The target is a bacterial antibiotic biosynthesis monooxygenase.

Target sequence: MITRVVKLTIDSHHVEEFIKTFESKQKDIAKFAGCQKVELLYDVACPNILYTISHWDTEDHLQDYRDSGFFEDTWTTVKKLFAGKPEAWSLKQVEA

Starting antibody Fv, numbered sequentially along each chain: VH: DVQLQESGPSLVKPSQTLSLTCSVTGDSISKSPWSWIRKFPGNRLEYMGYVRKDGSAFYNPSLKSRISITRDTSKNQYYLDLNSVTTEDTATYYCANENLEYWGQGTLVTVSA VL: DIVLTQSPATLSVTPGNSVSLSCRASQSVKVNLHWYQQKSHESPRLLIKYADELVSGIPSRFRGRGRGTRFRLSINSVETEDFGMYFCQQSDSRITTFGGGTKLEIK

A model of the two together, with the target as the first chain:
Amino acid sequence: MITRVVKLTIDSHHVEEFIKTFESKQKDIAKFAGCQKVELLYDVACPNILYTISHWDTEDHLQDYRDSGFFEDTWTTVKKLFAGKPEAWSLKQVEA
Amino acid sequence: DVQLQESGPSLVKPSQTLSLTCSVTGDSISKSPWSWIRKFPGNRLEYMGYVRKDGSAFYNPSLKSRISITRDTSKNQYYLDLNSVTTEDTATYYCANENLEYWGQGTLVTVSA
Amino acid sequence: DIVLTQSPATLSVTPGNSVSLSCRASQSVKVNLHWYQQKSHESPRLLIKYADELVSGIPSRFRGRGRGTRFRLSINSVETEDFGMYFCQQSDSRITTFGGGTKLEIK
């Protein structure tokens, strides 16, 4: 299980537009093979900082999504709304 | 409009390599994955694999030792090579886009002595 | 591999009547199940994507439903151009698979 976290700093004038765009795509992301869940969160203190959290069965599944034409089109659309460099992490739960 | 067209020989001898070309117009093959599918006599469809944006490929494990999918982005073409064919590889071969929405017309390849 | 079992293998119908085709998956594919039509000497034509989304340009007499392991394609008031083969396809695993098909033929 891979948890993919992406931190996006959005132009404060375009936060509502970004949220609507992401929500229109969120169900489509969840349809990719190996995708278990997709969430959008905002930083309470800085609401123009948003996080996407997605869960993938394997690194290969995440890479297949990131290689897709869907991802290419989505990223091209949303990067116009960024006010800062995106940051991303691919994480595994620490096993007890 | 995305269009795909398969080309290659219609007859291949056993033990040889089956080689096909898919020519794509109306989209760039460098932007997304592109697939090969075949249909056997009796209407069974088999997904063979795809080539990724970076030129690497994913293959159906049933074919992994025999299959190669490659591309030439300058010609907007991608290719199927299937090694060591037998009569069981006789099928209609299709190329298709990532989501299998656009398909080529299909080309029948007969493997016969 | 995820096995898709289609039934019936052949379905005979008089034009104007309605039919329903079945696709059963060996494990849950969520909504990642798609329906194709293939007529003789033609390439597969995508009709329904993601269980119930009608593809642009496909007549509204086609309707998909289902989730998990059980899916159906309905054709309301079958027309003469609807005869041919129908396949389901799953995209929930890295290796996409197809059902064995249902032949829709004139009664």

Every structure and binding effect described here is computed, not measured.

The first mutant changes S to D at heavy-chain position 32 and Y to F at light-chain position 50. Computed binding goes down sharply, and no reliable pose emerges. Heavy-chain S32 grazes target D67 and G69, so an aspartate may be repelled by D67. Light-chain Y50 rests against target K31, and the effect of removing its hydroxyl cannot be separated out.

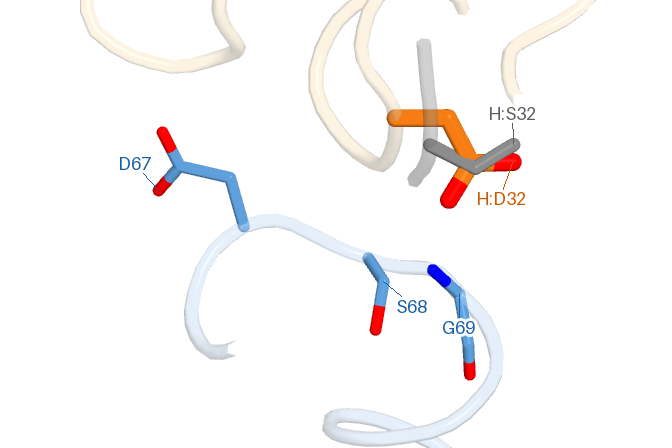
Heavy-chain S to D at position 32, with the old side chain gray, the new one orange, and target D67, S68 and G69 blue. These views use one predicted model apiece and draw its polar contacts as dashes; a bond that most other predictions lack is treated as absent in the text.

Three heavy-chain mutations come next: K to R at position 31, P to Q at 33 and K to R at 53. Together they are predicted to impair binding severely, leaving the pose uncertain. In the parent sequence, K53 hydrogen-bonds to the target R66 backbone, lies against D67 and forms a salt bridge with E72. Both arginines preserve charge, so suspicion falls on losing the compact, rigid proline beside target D67, S68 and G69.

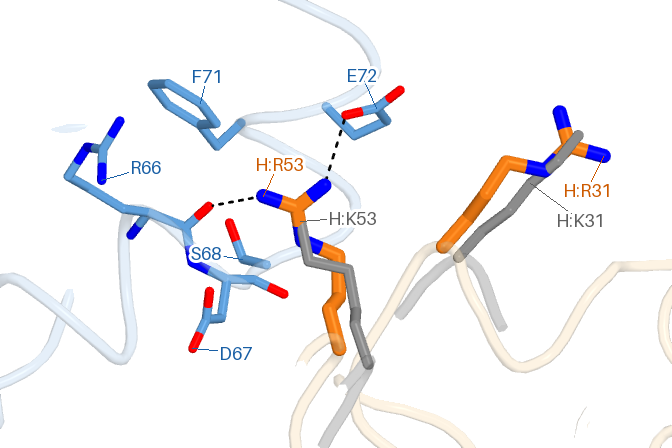
Heavy-chain K to R at positions 31 and 53, with target R66, D67 and E72.

With heavy-chain K to L at position 53 and E to F at 98, plus light-chain S to G at 91, computed binding falls steeply. No dependable pose is found. Leucine cannot reproduce the salt bridge to target E72, and phenylalanine cannot replace the glutamate's hydrogen bond to the target G69 backbone. Either loss could matter, while light-chain S91 only brushes target A33.

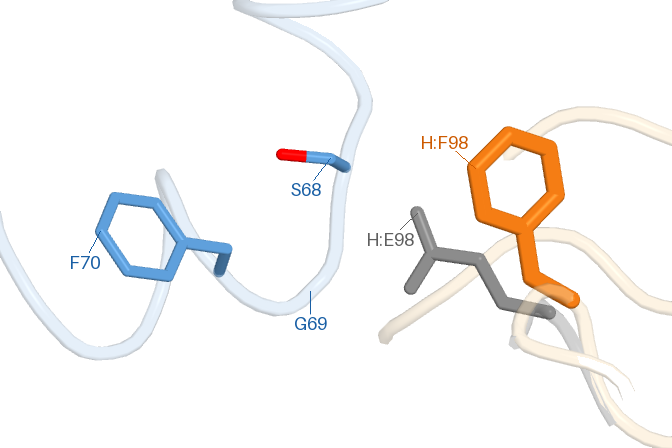
Heavy-chain E to F at position 98, overlaid on the parent pose, with target S68, G69 and F70.

Another mutant combines heavy-chain P to H at position 33 and K to R at 53 with light-chain D to F at 92. It is predicted to impair binding greatly, and its placement is unresolved. Histidine may crowd the target D67 to G69 stretch, though the phenylalanine, replacing a residue that skims target A33 and G34, could also contribute.

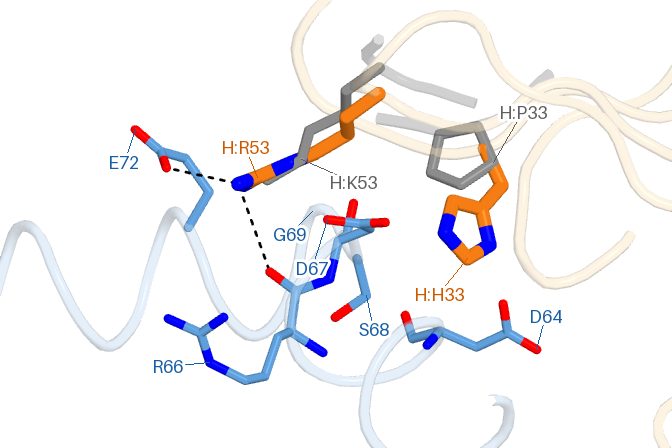
Heavy-chain P to H at position 33 and K to R at 53, with target D67, S68 and E72.

Changing heavy-chain P to A at position 33 and Y to F at 50 sends computed binding far down, again without a trustworthy pose. Phenylalanine lacks the hydroxyl that bonds to target D64. Alanine is too small to crowd anything, so if position 33 is responsible, the loop may need proline's rigidity.

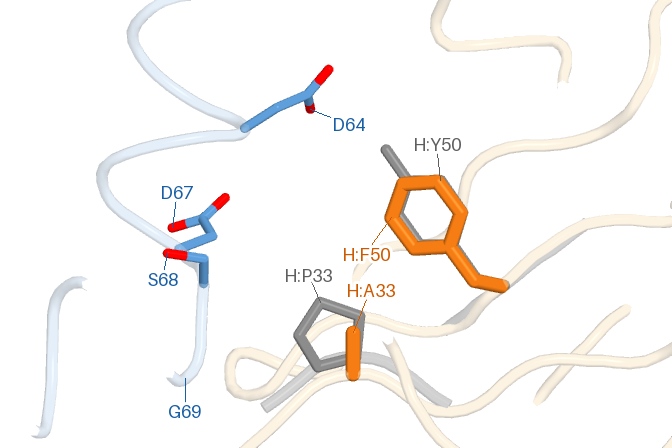
Heavy-chain P to A at position 33 and Y to F at 50, overlaid on the parent pose, with target D64 and S68.

A lone mutation, K to R at light-chain position 30 in CDR-L1, is predicted to improve binding. The lysine makes a hydrogen bond to the backbone of target C35, whereas the arginine also reaches those of A30 and F32. Its broad guanidinium group probably suits this stretch because it can donate to several carbonyls at once. This mutant becomes the parent sequence.

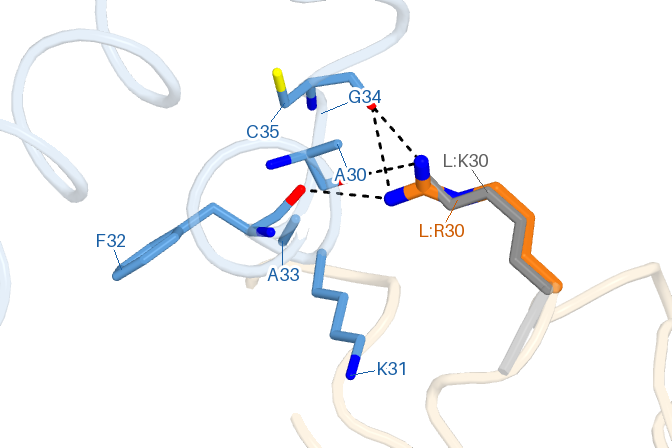
Light-chain K to R at position 30, with target A30, F32 and C35.

Heavy-chain K to R at position 53 is now paired with light-chain D to Y at 92 and T to P at 96. Computed binding goes up. Heavy-chain R53 keeps the lysine's contacts, adds a hydrogen bond to the target D67 backbone and packs against E72. Light-chain Y92 hydrogen-bonds to target D57, lies against H61 and bonds to it through the backbone, while P96 makes no lasting contact.

Light-chain R30 trades its bonds to target A30 and F32 for a salt bridge with D57. Light-chain N32 settles against target A33, and R94 loses its packing on H61. No single mutation can take the credit, and all three are carried forward.

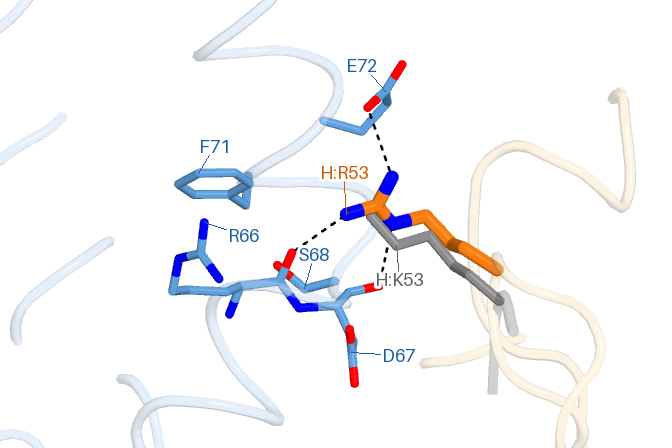
Heavy-chain K to R at position 53, with target R66, D67 and E72.

Two heavy-chain mutations in CDR-H2, Y to F at position 50 and F to Y at 58, are predicted to improve binding. The hydrogen bond from position 50 to target D64 disappears and neither new residue touches the target consistently, so the contacts do not explain the gain. That hydroxyl seems dispensable, at least in this background. Both mutations join the parent sequence.

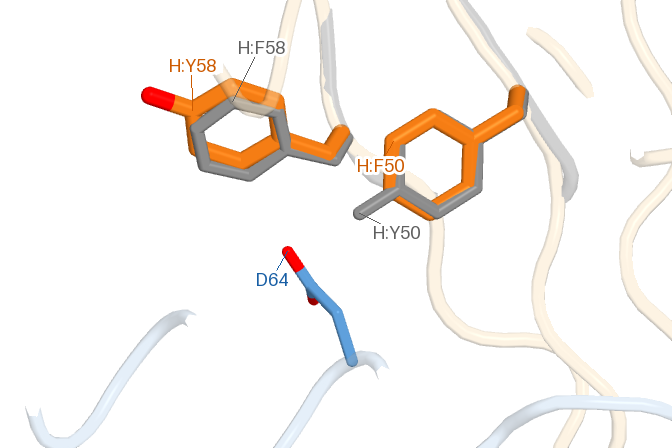
Heavy-chain Y to F at position 50 and F to Y at 58, with target D64.

Computed binding drops a long way with heavy-chain S to L at position 32 and light-chain Y to I at 92 and R to K at 94. Light-chain K94 retains salt bridges to target D60 and D64, but I92 loses the tyrosine's hold on D57 and H61. The pose shifts, and heavy-chain P33 and R52 lose their contacts with target S68 and D67, respectively. The bulkier heavy-chain L32, which grazes both, may contribute.

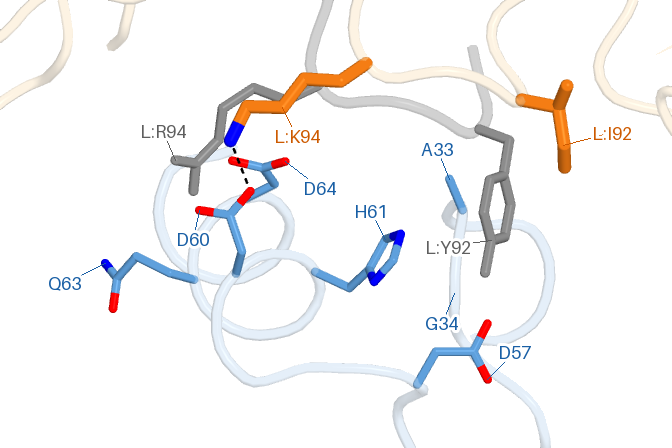
Light-chain Y to I at position 92 and R to K at 94, with target D57, D60, H61 and D64.

The next mutant carries heavy-chain K to R at position 31 and D to S at 54, with light-chain Y to F at 92. It is predicted to impair binding markedly. Neither heavy-chain position engages the target firmly, before or after. Light-chain F92 loses the contacts with target D57 and H61, and light-chain R30 also lets go of D57, suggesting that the tyrosine hydroxyl helps organize this patch.

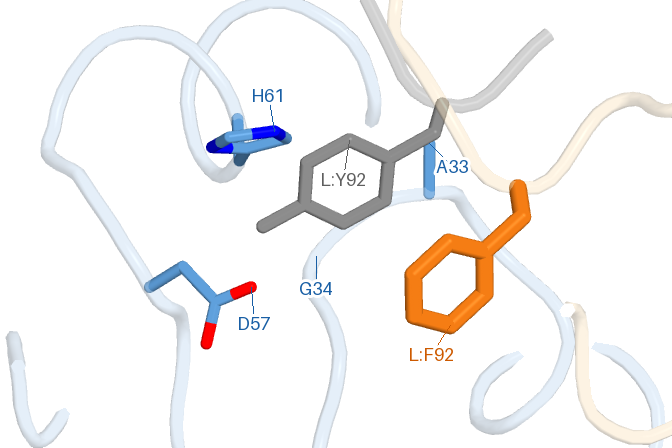
Light-chain Y to F at position 92, with target A33, D57 and H61.

On its own, P to K at heavy-chain position 33 lowers computed binding substantially. The proline packs against target S68, while the lysine only brushes D64 and D67, forming no salt bridge with either. Nearby acids apparently cannot make up for the lost packing and loop rigidity.

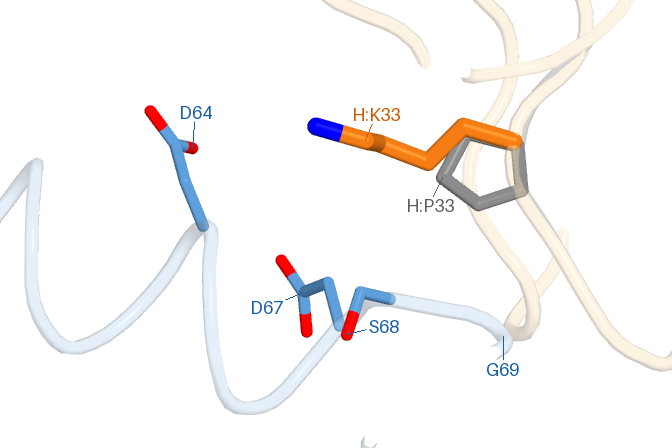
Heavy-chain P to K at position 33, with target D64, D67 and S68.

Light-chain Y to F at both positions 50 and 92 is predicted to impair binding heavily. F50 still lies against target K31, but F92 keeps only glancing contact with target D57 and H61, and light-chain N32 leaves target A33. The contacts point to position 92, although the mutations are not separated.

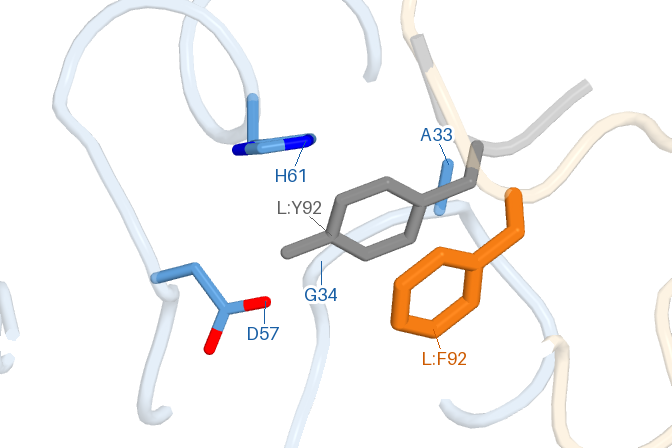
Light-chain Y to F at position 92, with target G34, D57 and H61.

For light-chain R to A at position 30, E to D at 53 and R to I at 94, computed binding plunges, and no credible pose remains. The mutant removes the arginines that pair with target D57, D60 and D64, and shortens the acid reaching target K31. Losing so much charge pairing is a plausible cause.

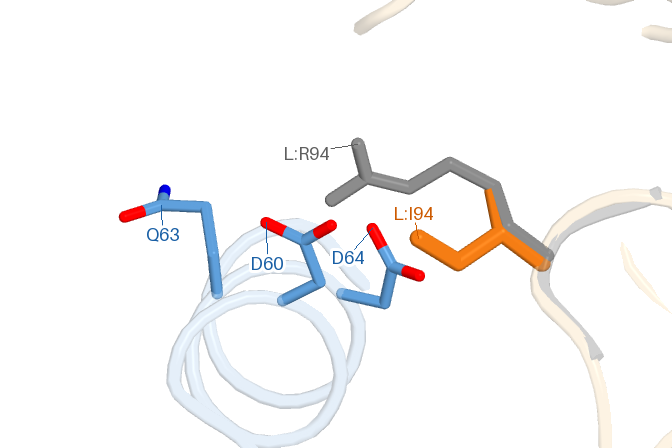
Light-chain R to I at position 94, overlaid on the parent pose, with target D60, Q63 and D64.

K to R at heavy-chain position 31, by itself, leaves computed binding about level. The lysine skims target S68, G69 and E72, and the arginine gains a salt bridge with D73. An exposed ion pair at the rim may add little because water competes for both partners. The parent sequence stays as it is.

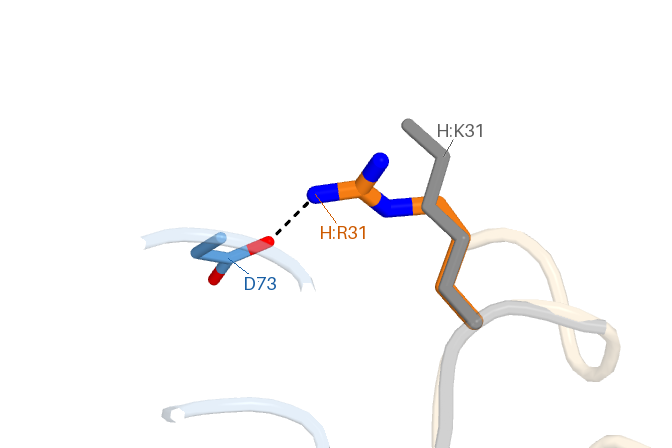
Heavy-chain K to R at position 31, with target D73.

Changing N to E at light-chain position 32 is predicted to impair binding. The glutamate keeps the packing on target A33 and adds a hydrogen bond to its backbone, but light-chain R30 loses its bond to target C35. A negative charge here may disturb that neighboring arginine.

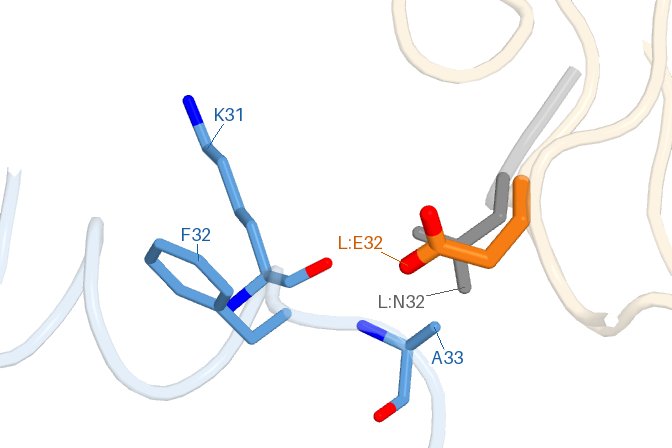
Light-chain N to E at position 32, with target K31, F32 and A33.

With light-chain Y to N at position 50 and Y to F at 92, computed binding goes down. N50 still contacts target K31, and F92 packs on target A33 and H61, keeping the backbone bond to H61. The bond to target D57 is missing, as in every replacement of Y92, though none of these is tested alone.

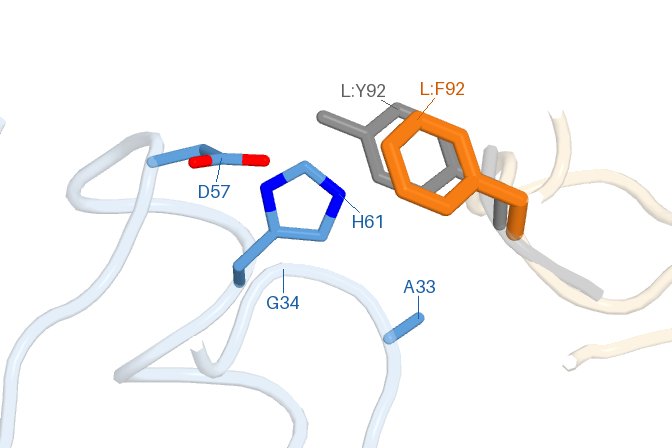
Light-chain Y to F at position 92, with target A33, D57 and H61.

The best design has heavy-chain F50, R53 and Y58 and light-chain R30, Y92 and P96. It is predicted to bind far better than the starting antibody, with a confidently modelled interface.

Final sequence: VH: DVQLQESGPSLVKPSQTLSLTCSVTGDSISKSPWSWIRKFPGNRLEYMGFVRRDGSAYYNPSLKSRISITRDTSKNQYYLDLNSVTTEDTATYYCANENLEYWGQGTLVTVSA VL: DIVLTQSPATLSVTPGNSVSLSCRASQSVRVNLHWYQQKSHESPRLLIKYADELVSGIPSRFRGRGRGTRFRLSINSVETEDFGMYFCQQSYSRIPTFGGGTKLEIK

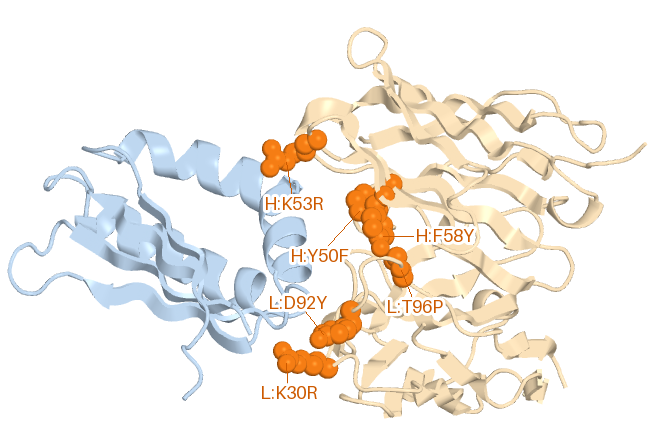
The final complex, with the target pale blue, the antibody pale orange and the changed side chains as orange spheres.

The predictions favor positive side chains facing this target's acids: heavy-chain R52 at D67, heavy-chain R53 at E72 and the nearby backbone, light-chain R30 at D57 and the C35 backbone, and light-chain R94 at D60 and D64. They also favor tyrosine at light-chain position 92, with a ring for target H61 and a hydroxyl for D57. Heavy-chain P33 and E98 fit against target S68, with E98 also bonding to the G69 backbone, while light-chain Y50 and E53 meet target K31.

The predictions argue against replacing heavy-chain P33 or light-chain Y92, putting glutamate at light-chain position 32, or stripping several charged contacts at once. Larger or acidic residues at heavy-chain position 32 are also suspect, though they appear only alongside other mutations.